Interviewer: What surface does the binder cover?

Designer: A patch on an ArsR-type helix-turn-helix protein from Verrucomicrobiota, made of two helices, the loop between them and nearby strands. It mixes glutamates with small or hydrophobic residues.

Interviewer: The target sequence is: MSQKQSPAALEKIARSFRALSEPTRLMLLQELKAGPMSVNELVEISGLSQANISKQLAVLRDEGFLDREQRGTAAIYSIGDPMVMELCKLMCEGMNRRAKERAIHFSI

The starting binder, a nanobody, is: QVQLVESGGGLVQAGGSLRLSCAASGSISNIIRMGWYRQAPGKQRELVAAITREGDIYYADSVKGRFTLSRDNAKNTVYLQMNSLKPEDTAVYYCNVRTRTEYWGQGTQVTVSS

The predicted pose of the binder on its target:
């Protein structure tokens, strides 16, 4: 019995990781960790165009990482699957551990 | 330079009320939102309530109907009226002002005894 994922399943998994491999999208996740925010607020915070921010939010939403709610004329985004924050946390912990090990190695 | 001064915390019995205030001093421009977060021991800081520039107010689900956020623009002050307090509301409450930079108060303790 195979324990391997099919090529189609691997492509779906890879697409989810690609959604997280963009600095703008990571910044959006970082902001939304603290609670829901409108597109206009995220535009103002980032200083990026509305078109860019909306595009990046859509990529994250399509992978289930964000939820979107329309409130009047405002689109409100929030963290959808809390697993995304755990994944980012694990990545940061690993990066910090490796950086600390290198600093210790070079400290005299 | 923005300084945030929180007040109004303390000890209260369950079912009681408290009113927190946060006065922002200094030169502040382009405020996106103001509000309150809280952090209980061993837990992550979480949103309690925030008010946007346009006057829209967001509440955490756990406090809806019990807490009311208001703002006095003339004094750059936000208030959090906390009614029907529960032991689960026990936390350090932090004032927050968001511009492109994020500003935090030093926190005020709220303790709700059962």
């Amino acid at each position: 019995m195979s324990q391997k994922q099919s090529p189609a399943a691997l492509e779906k998994i890879a697409r989810s990781f690609r959604a997280l491999s963009e600095p703008t999208r990571l910044m959006l996740l970082q902001e939304l960790k603290a609670g829901p925010m409108s597109v206009n607020e995220l535009v103002e915070i980032s200083g990026l165009s509305q078109a860019n921010i909306s595009k990046q939010l859509a990529v994250l939403r399509d992978e289930g990482f964000l939820d979107r709610e329309q409130r009047g004329t405002a689109a409100i985004y929030s963290i959808g699957d809390p697993m995304v924050m755990e994944l980012c946390k694990l990545m940061c912990e690993g990066m910090n551990r490796r950086a600390k090990e290198r600093a210790i190695h070079f400290s005299i | 330079q923005v300084q945030l001064v929180e007040s109004g915390g303390g000890l209260v019995q369950a079912g009681g009320s408290l009113r927190l205030s946060c006065a922002a001093s200094g030169s502040i421009s382009n405020i996106i939102r103001m509000g309150w977060y809280r952090q209980a021991p061993g837990k992550q800081r979480e949103l309690v309530a925030a008010i946007t520039r346009e006057g829209d107010i967001y509440y955490a689900d756990s406090v809806k109907g019990r807490f009311t956020l208001s703002r006095d623009n003339a004094k750059n002050t936000v208030y959090l009226q906390m009614n029907s307090l529960k032991p689960e509301d026990t936390a350090v409450y932090y004032c927050n002002v968001r511009t492109r930079t994020e500003y935090w108060g030093q926190g005020t303790q709220v303790t709700v005894s059962s």

How does it sit?

Designer: Numbering each chain sequentially, CDR1's I32 rests on target E41, E44 and I45. Binder R33, R53 and R98 form salt bridges with target E41, E44 and E31, respectively, and binder Y58 lies against target R71 and I76. All structures and changes in binding here are computed, with nothing measured.

Interviewer: With that as the reference, what does I57E in CDR2 do?

Designer: Predicted binding is essentially unchanged, so the reference stays. Either side chain only grazes target R71, apparently too distant for the new negative charge to matter.

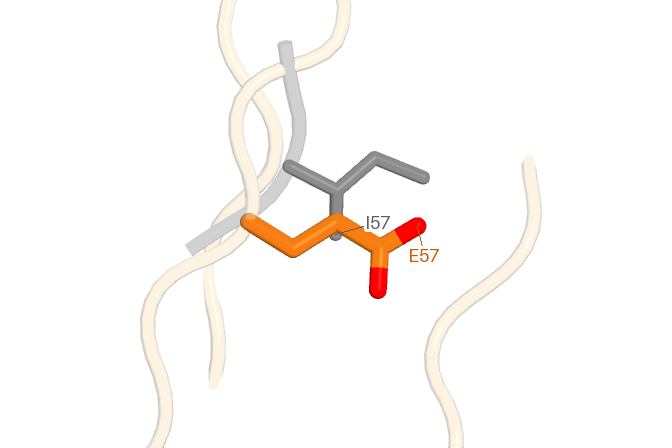
I57E, with no target residue near enough to draw; close-ups show old side chains gray, new ones orange and target residues blue. Only one of the repeated predictions is pictured each time, with dashes for its possible hydrogen bonds; the text goes by what most predictions agree on, which may be fewer bonds.

Interviewer: And R100Y, in CDR3?

Designer: It is predicted to weaken binding. The arginine only skims target E44 through G47, yet the tyrosine design has no reliable pose. Positive charge may help near this acidic helix.

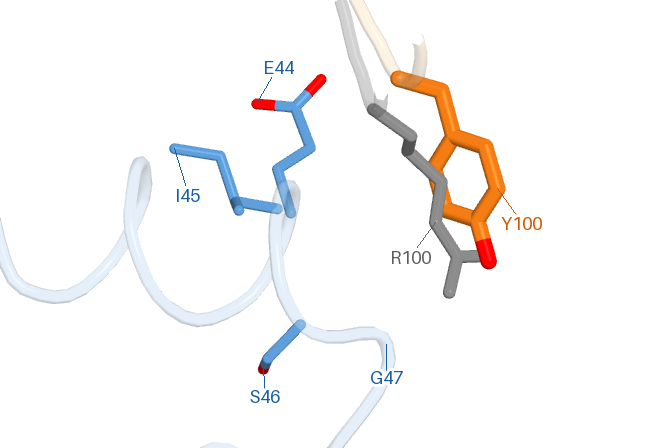
R100Y beside target E44, I45, S46 and G47.

Interviewer: What about N30G/R53Y, in CDR1 and CDR2?

Designer: The pair is predicted to weaken binding. Binder N30's faint touch on target E44 disappears, as does R53's salt bridge to it, although binder T52 gains contact with target E41. The lost charge pair is a plausible cause, but neither replacement is isolated.

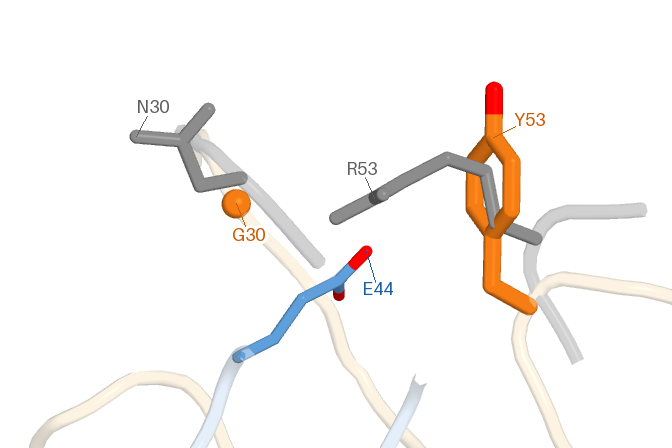
N30G/R53Y near target E44.

Interviewer: How does D56Y/Y58K fare in CDR2?

Designer: This is predicted to strengthen binding and becomes the reference. Binder D56 had no stable contact, whereas Y56 lies against target P36, R71 and I76 and hydrogen-bonds to R71. Position 58 moves from target R71 and I76 to A34 and G35. The pose shifts, and binder R33 leaves target E41 and the P36 backbone for A34 and E31, forming a salt bridge and backbone hydrogen bond with the latter. A ring may fit this partly hydrophobic patch better from position 56, though the replacements share the credit.

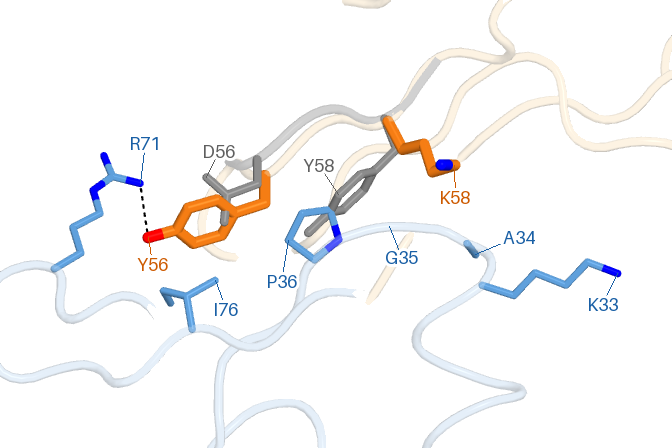
D56Y/Y58K, with the old binder laid onto the new pose, near target A34, G35, P36, R71 and I76.

Interviewer: What does I57E do in this setting?

Designer: Here it is predicted to strengthen binding, and it joins the reference. Both side chains merely brush target P36. Binder Y56 gains contact with target E41, while binder R53 loses a backbone hydrogen bond to it. These contacts don't readily explain the gain, but a replacement's effect can depend on its neighbors.

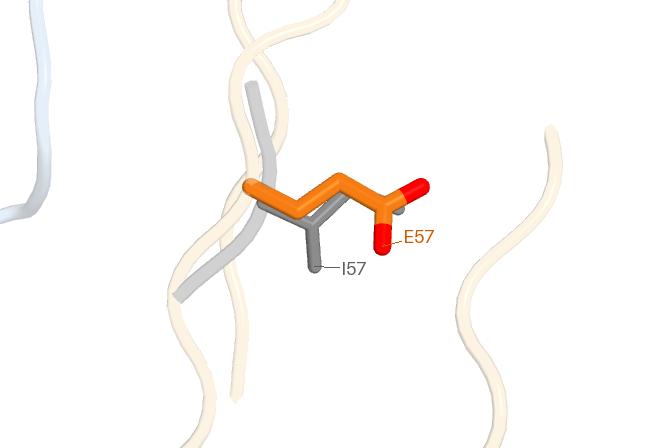
I57E, with no target residue near enough to draw.

Interviewer: And R53H/K58L?

Designer: That is predicted to weaken binding greatly. Binder H53, shorter and mostly neutral, loses the salt bridge to target E44, and position 58 trades target A34 and G35 for I76. The pose shifts, with binder R33 returning from target E31 to E41 and P36. Removing two positive charges may be costly against an acidic surface.

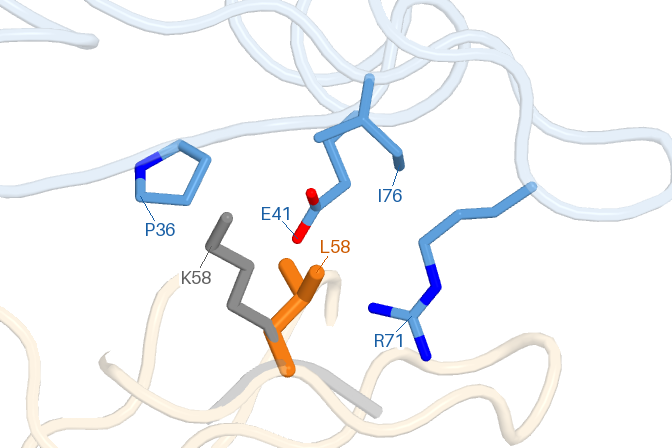
K58L, with the old binder laid onto the new pose, near target P36, E41, R71 and I76.

Interviewer: What happens with R33W/T52M?

Designer: The design is predicted to weaken binding sharply, and its placement is uncertain. Tryptophan cannot reproduce binder R33's salt bridge to target E31, and methionine lacks the hydroxyl with which binder T52 can hydrogen-bond to target E41. Either loss could matter.

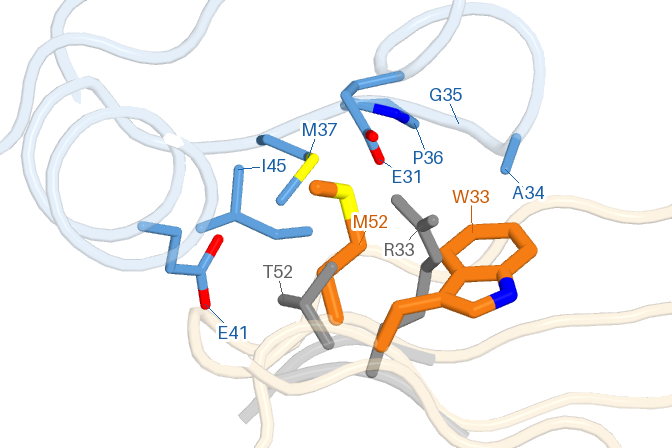
R33W/T52M, laid onto the earlier pose, near target E31, A34, M37 and E41.

Interviewer: What about A50L/R53K, both in CDR2?

Designer: Together they are predicted to weaken binding severely, with no dependable pose. Binder A50 sits just at the edge of target A34, where leucine might crowd the interface. Lysine keeps the charge that pairs binder R53 with target E44, so crowding is my tentative guess.

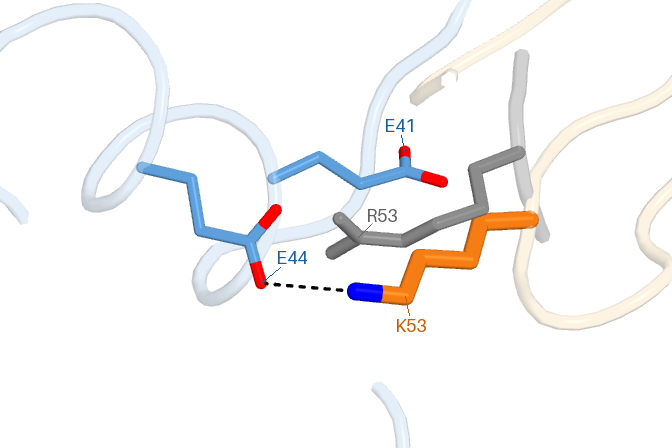
R53K near target E41 and E44.

Interviewer: And I32R alone?

Designer: It is predicted to weaken binding substantially. The arginine forms salt bridges with target E41 and E44 but gives up isoleucine's contact with target I45. The pose shifts, binder R33 loses target E31, and framework L47 leaves target A34. The new charge pairs apparently cannot make up for the disrupted fit.

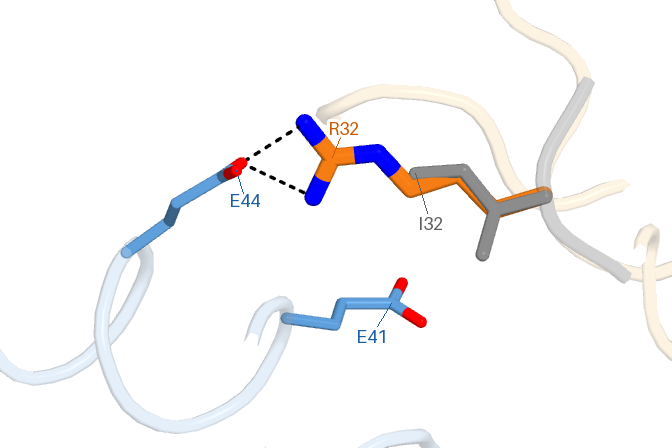
I32R, with the old binder laid onto the new pose, beside target E41 and E44.

Interviewer: How about Y56I/K58Y?

Designer: Those are predicted to weaken binding. Binder I56 keeps target P36 and I76 but exchanges E41 and R71 for M37 and S38, while Y58 exchanges target A34 for P36. Isoleucine may lack the ring's reach, though the lost lysine could also contribute.

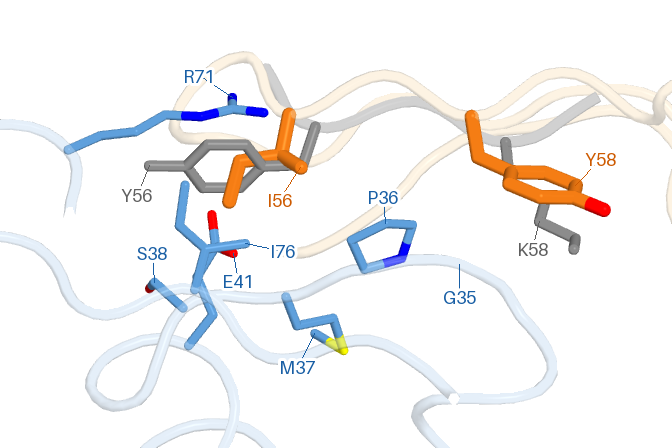
Y56I/K58Y near target G35, P36, M37, S38, E41, R71 and I76.

Interviewer: What comes of R33H/E54D?

Designer: It is predicted to weaken binding drastically, leaving no trustworthy pose. In the reference, binder R33 reaches target E31, and binder E54 hydrogen-bonds to target S38 and, through backbone, to E41, despite their like charges. Both new side chains are shorter and may fall short of their partners.

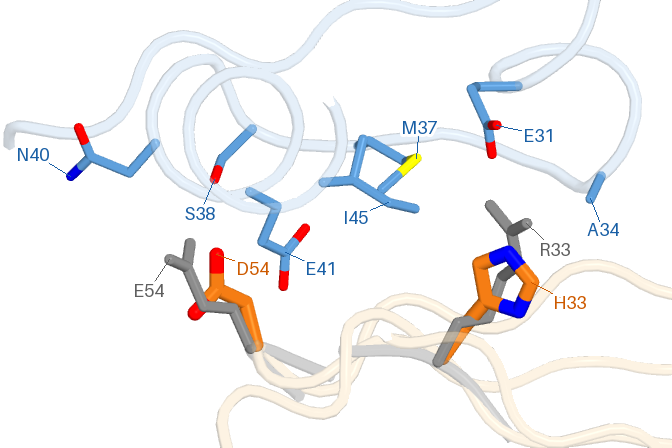
R33H/E54D, laid onto the earlier pose, near target E31, A34, S38 and E41.

Interviewer: And R53K/R98N?

Designer: This pair is predicted to strengthen binding and is carried into the reference. Binder K53 keeps the salt bridge to target E44. In CDR3, N98 keeps contact with target I45 but gives up the bridge to E31, which binder R33 still engages. That second bridge seems dispensable, though the contacts don't explain the gain. Lysine is evidently tolerated at 53, which casts more suspicion on A50L earlier.

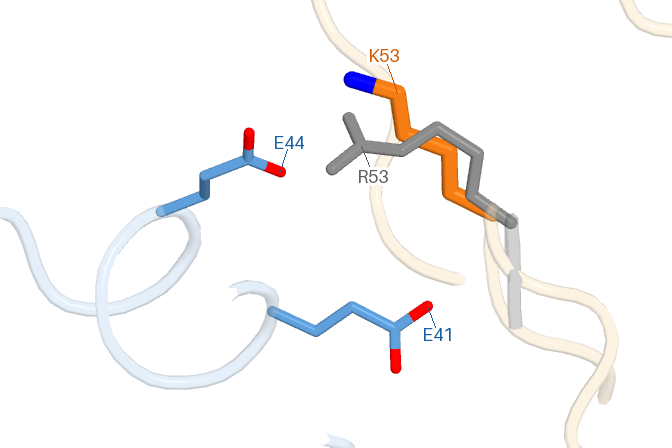
R53K beside target E41 and E44.

Interviewer: What does R100D do?

Designer: It is predicted to weaken binding. Binder R100 now rests on target I45 and G47, while aspartate only grazes E44 and I45. As with tyrosine, losing the long, positive side chain probably hurts, and target E44 may also repel aspartate.

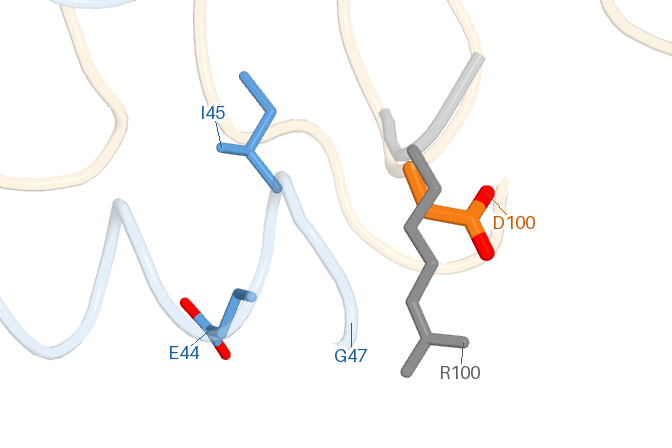
R100D near target E44, I45 and G47.

Interviewer: And R33I?

Designer: That single replacement is predicted to weaken binding greatly, and no convincing pose emerges. Isoleucine can supply neither the salt bridge nor a side-chain hydrogen bond to target E31. This isolates position 33 and suggests that its arginine anchors the interface.

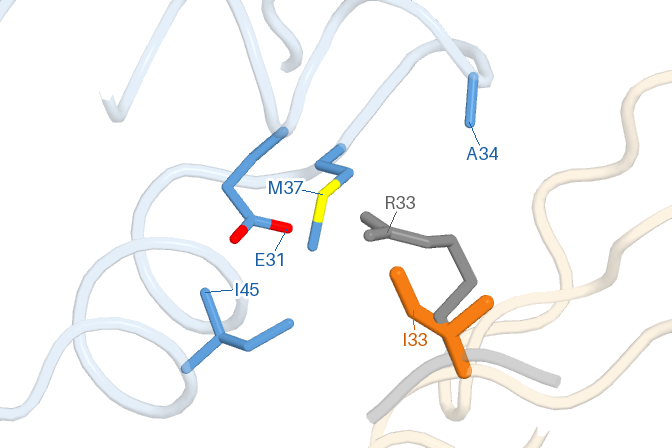
R33I near target E31, A34, M37 and I45.

Interviewer: What about R33P/N98L?

Designer: The combination is predicted to weaken binding sharply, with the pose unresolved. Proline removes the link to target E31 and may distort CDR1. That could suffice, so we learn little about leucine replacing binder N98 against target I45.

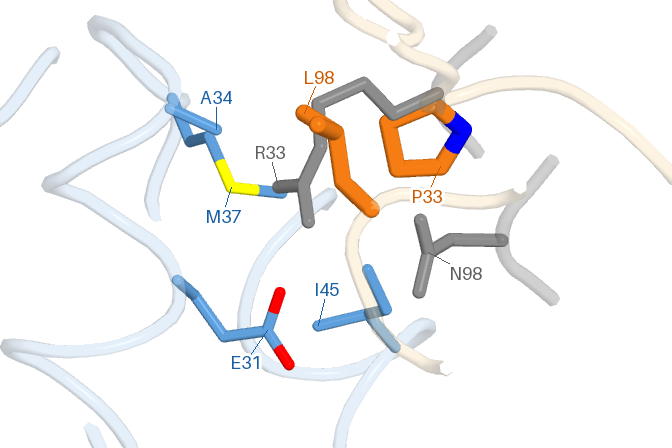
R33P/N98L, laid onto the earlier pose, near target E31, A34, M37 and I45.

Interviewer: And R33P/Y56I?

Designer: These are predicted to weaken binding severely, again without a reliable placement. They remove both the arginine that holds target E31 and the ring spanning target P36, E41, R71 and I76, and their effects cannot be separated.

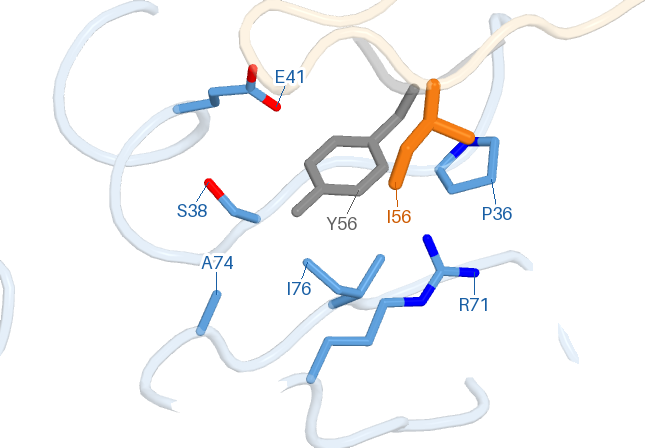
Y56I, laid onto the earlier pose, near target P36, E41, R71 and I76.

Interviewer: How does E54P/Y56N fare?

Designer: It is predicted to weaken binding by a wide margin. Binder P54 still touches target E41 but loses the hydrogen bonds to it and S38. Binder N56 touches target P36 and hydrogen-bonds to R71, yet no longer covers E41 or I76. Binder K53 also loses its bridge to target E44, so CDR2's grip seems to loosen throughout.

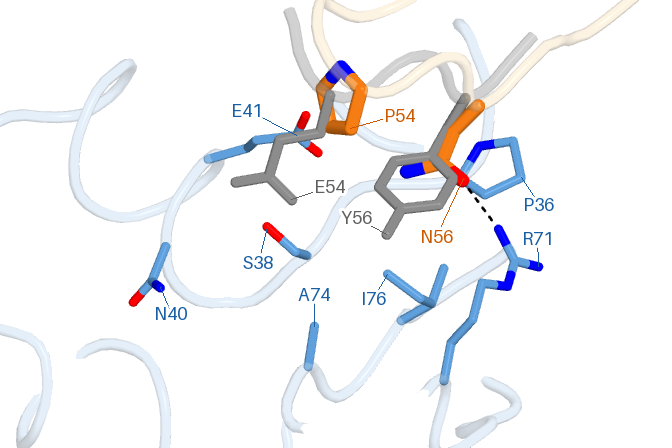
E54P/Y56N near target P36, S38, E41, R71 and I76.

Interviewer: What about I32W/R33H?

Designer: This design is predicted to weaken binding drastically, and where it sits is unclear. Tryptophan may be too bulky for binder I32's place on target E41, E44 and I45, but losing the arginine facing target E31 could account for the result alone.

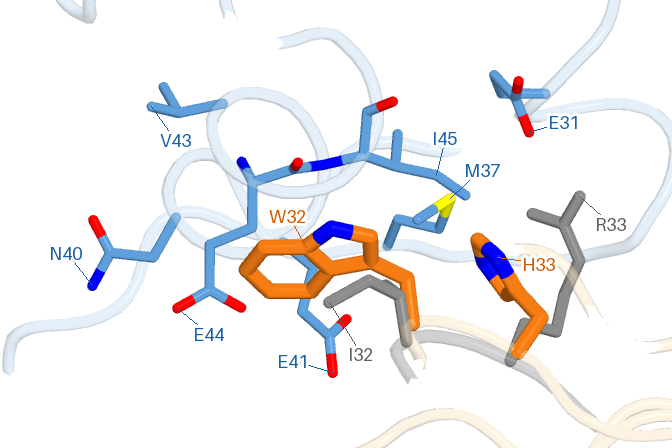
I32W/R33H, laid onto the earlier pose, near target E31, E41, E44 and I45.

Interviewer: And I32W/Y56L?

Designer: That is predicted to weaken binding greatly. Binder W32 keeps target E44 and I45 but loses E41, and L56, like isoleucine before it, swaps target E41 and R71 for M37 and S38. Binder K53 loses its bridge to target E44, and R100 leaves target G47. Hydrophobicity alone seems insufficient without a matching shape.

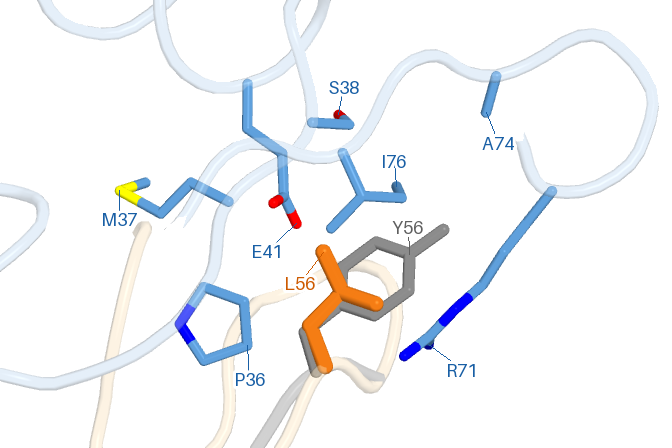
Y56L near target P36, M37, S38, E41, R71 and I76.

Interviewer: Which design comes out best overall?

Designer: The one carrying R53K/D56Y/I57E/Y58K/R98N, which has a confidently modelled interface and is predicted to bind far more strongly than the start. Its sequence is: QVQLVESGGGLVQAGGSLRLSCAASGSISNIIRMGWYRQAPGKQRELVAAITKEGYEKYADSVKGRFTLSRDNAKNTVYLQMNSLKPEDTAVYYCNVNTRTEYWGQGTQVTVSS

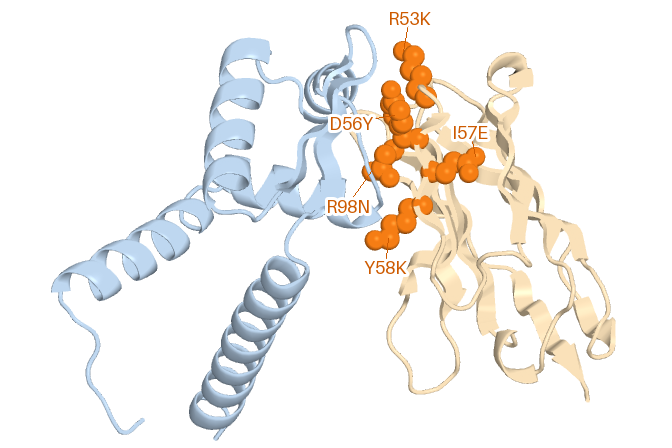
The final complex, target pale blue and binder pale orange, with side chains that differ from the start as orange spheres.

Interviewer: So what does this target want from a binder?

Designer: The predictions favor arginine at binder position 33 facing target E31, a compact isoleucine at 32 against target E41, E44 and I45, and arginine at 100 over target I45 and G47. In CDR2, with evidence mostly from paired replacements, they favor a positive residue at 53 for target E44, hydrogen bonding from T52 and E54 to target E41 and S38, tyrosine at 56 across target P36, R71 and I76, and lysine at 58 by target A34 and G35. Glutamate at 57 helps only in the later setting, and 98 need not be charged.

The predictions argue against replacing binder R33 or R100, shrinking the ring at 56, or putting longer or bulkier residues at 32 and probably 50. Even extra salt bridges are disfavored when they come with a disturbed fit elsewhere.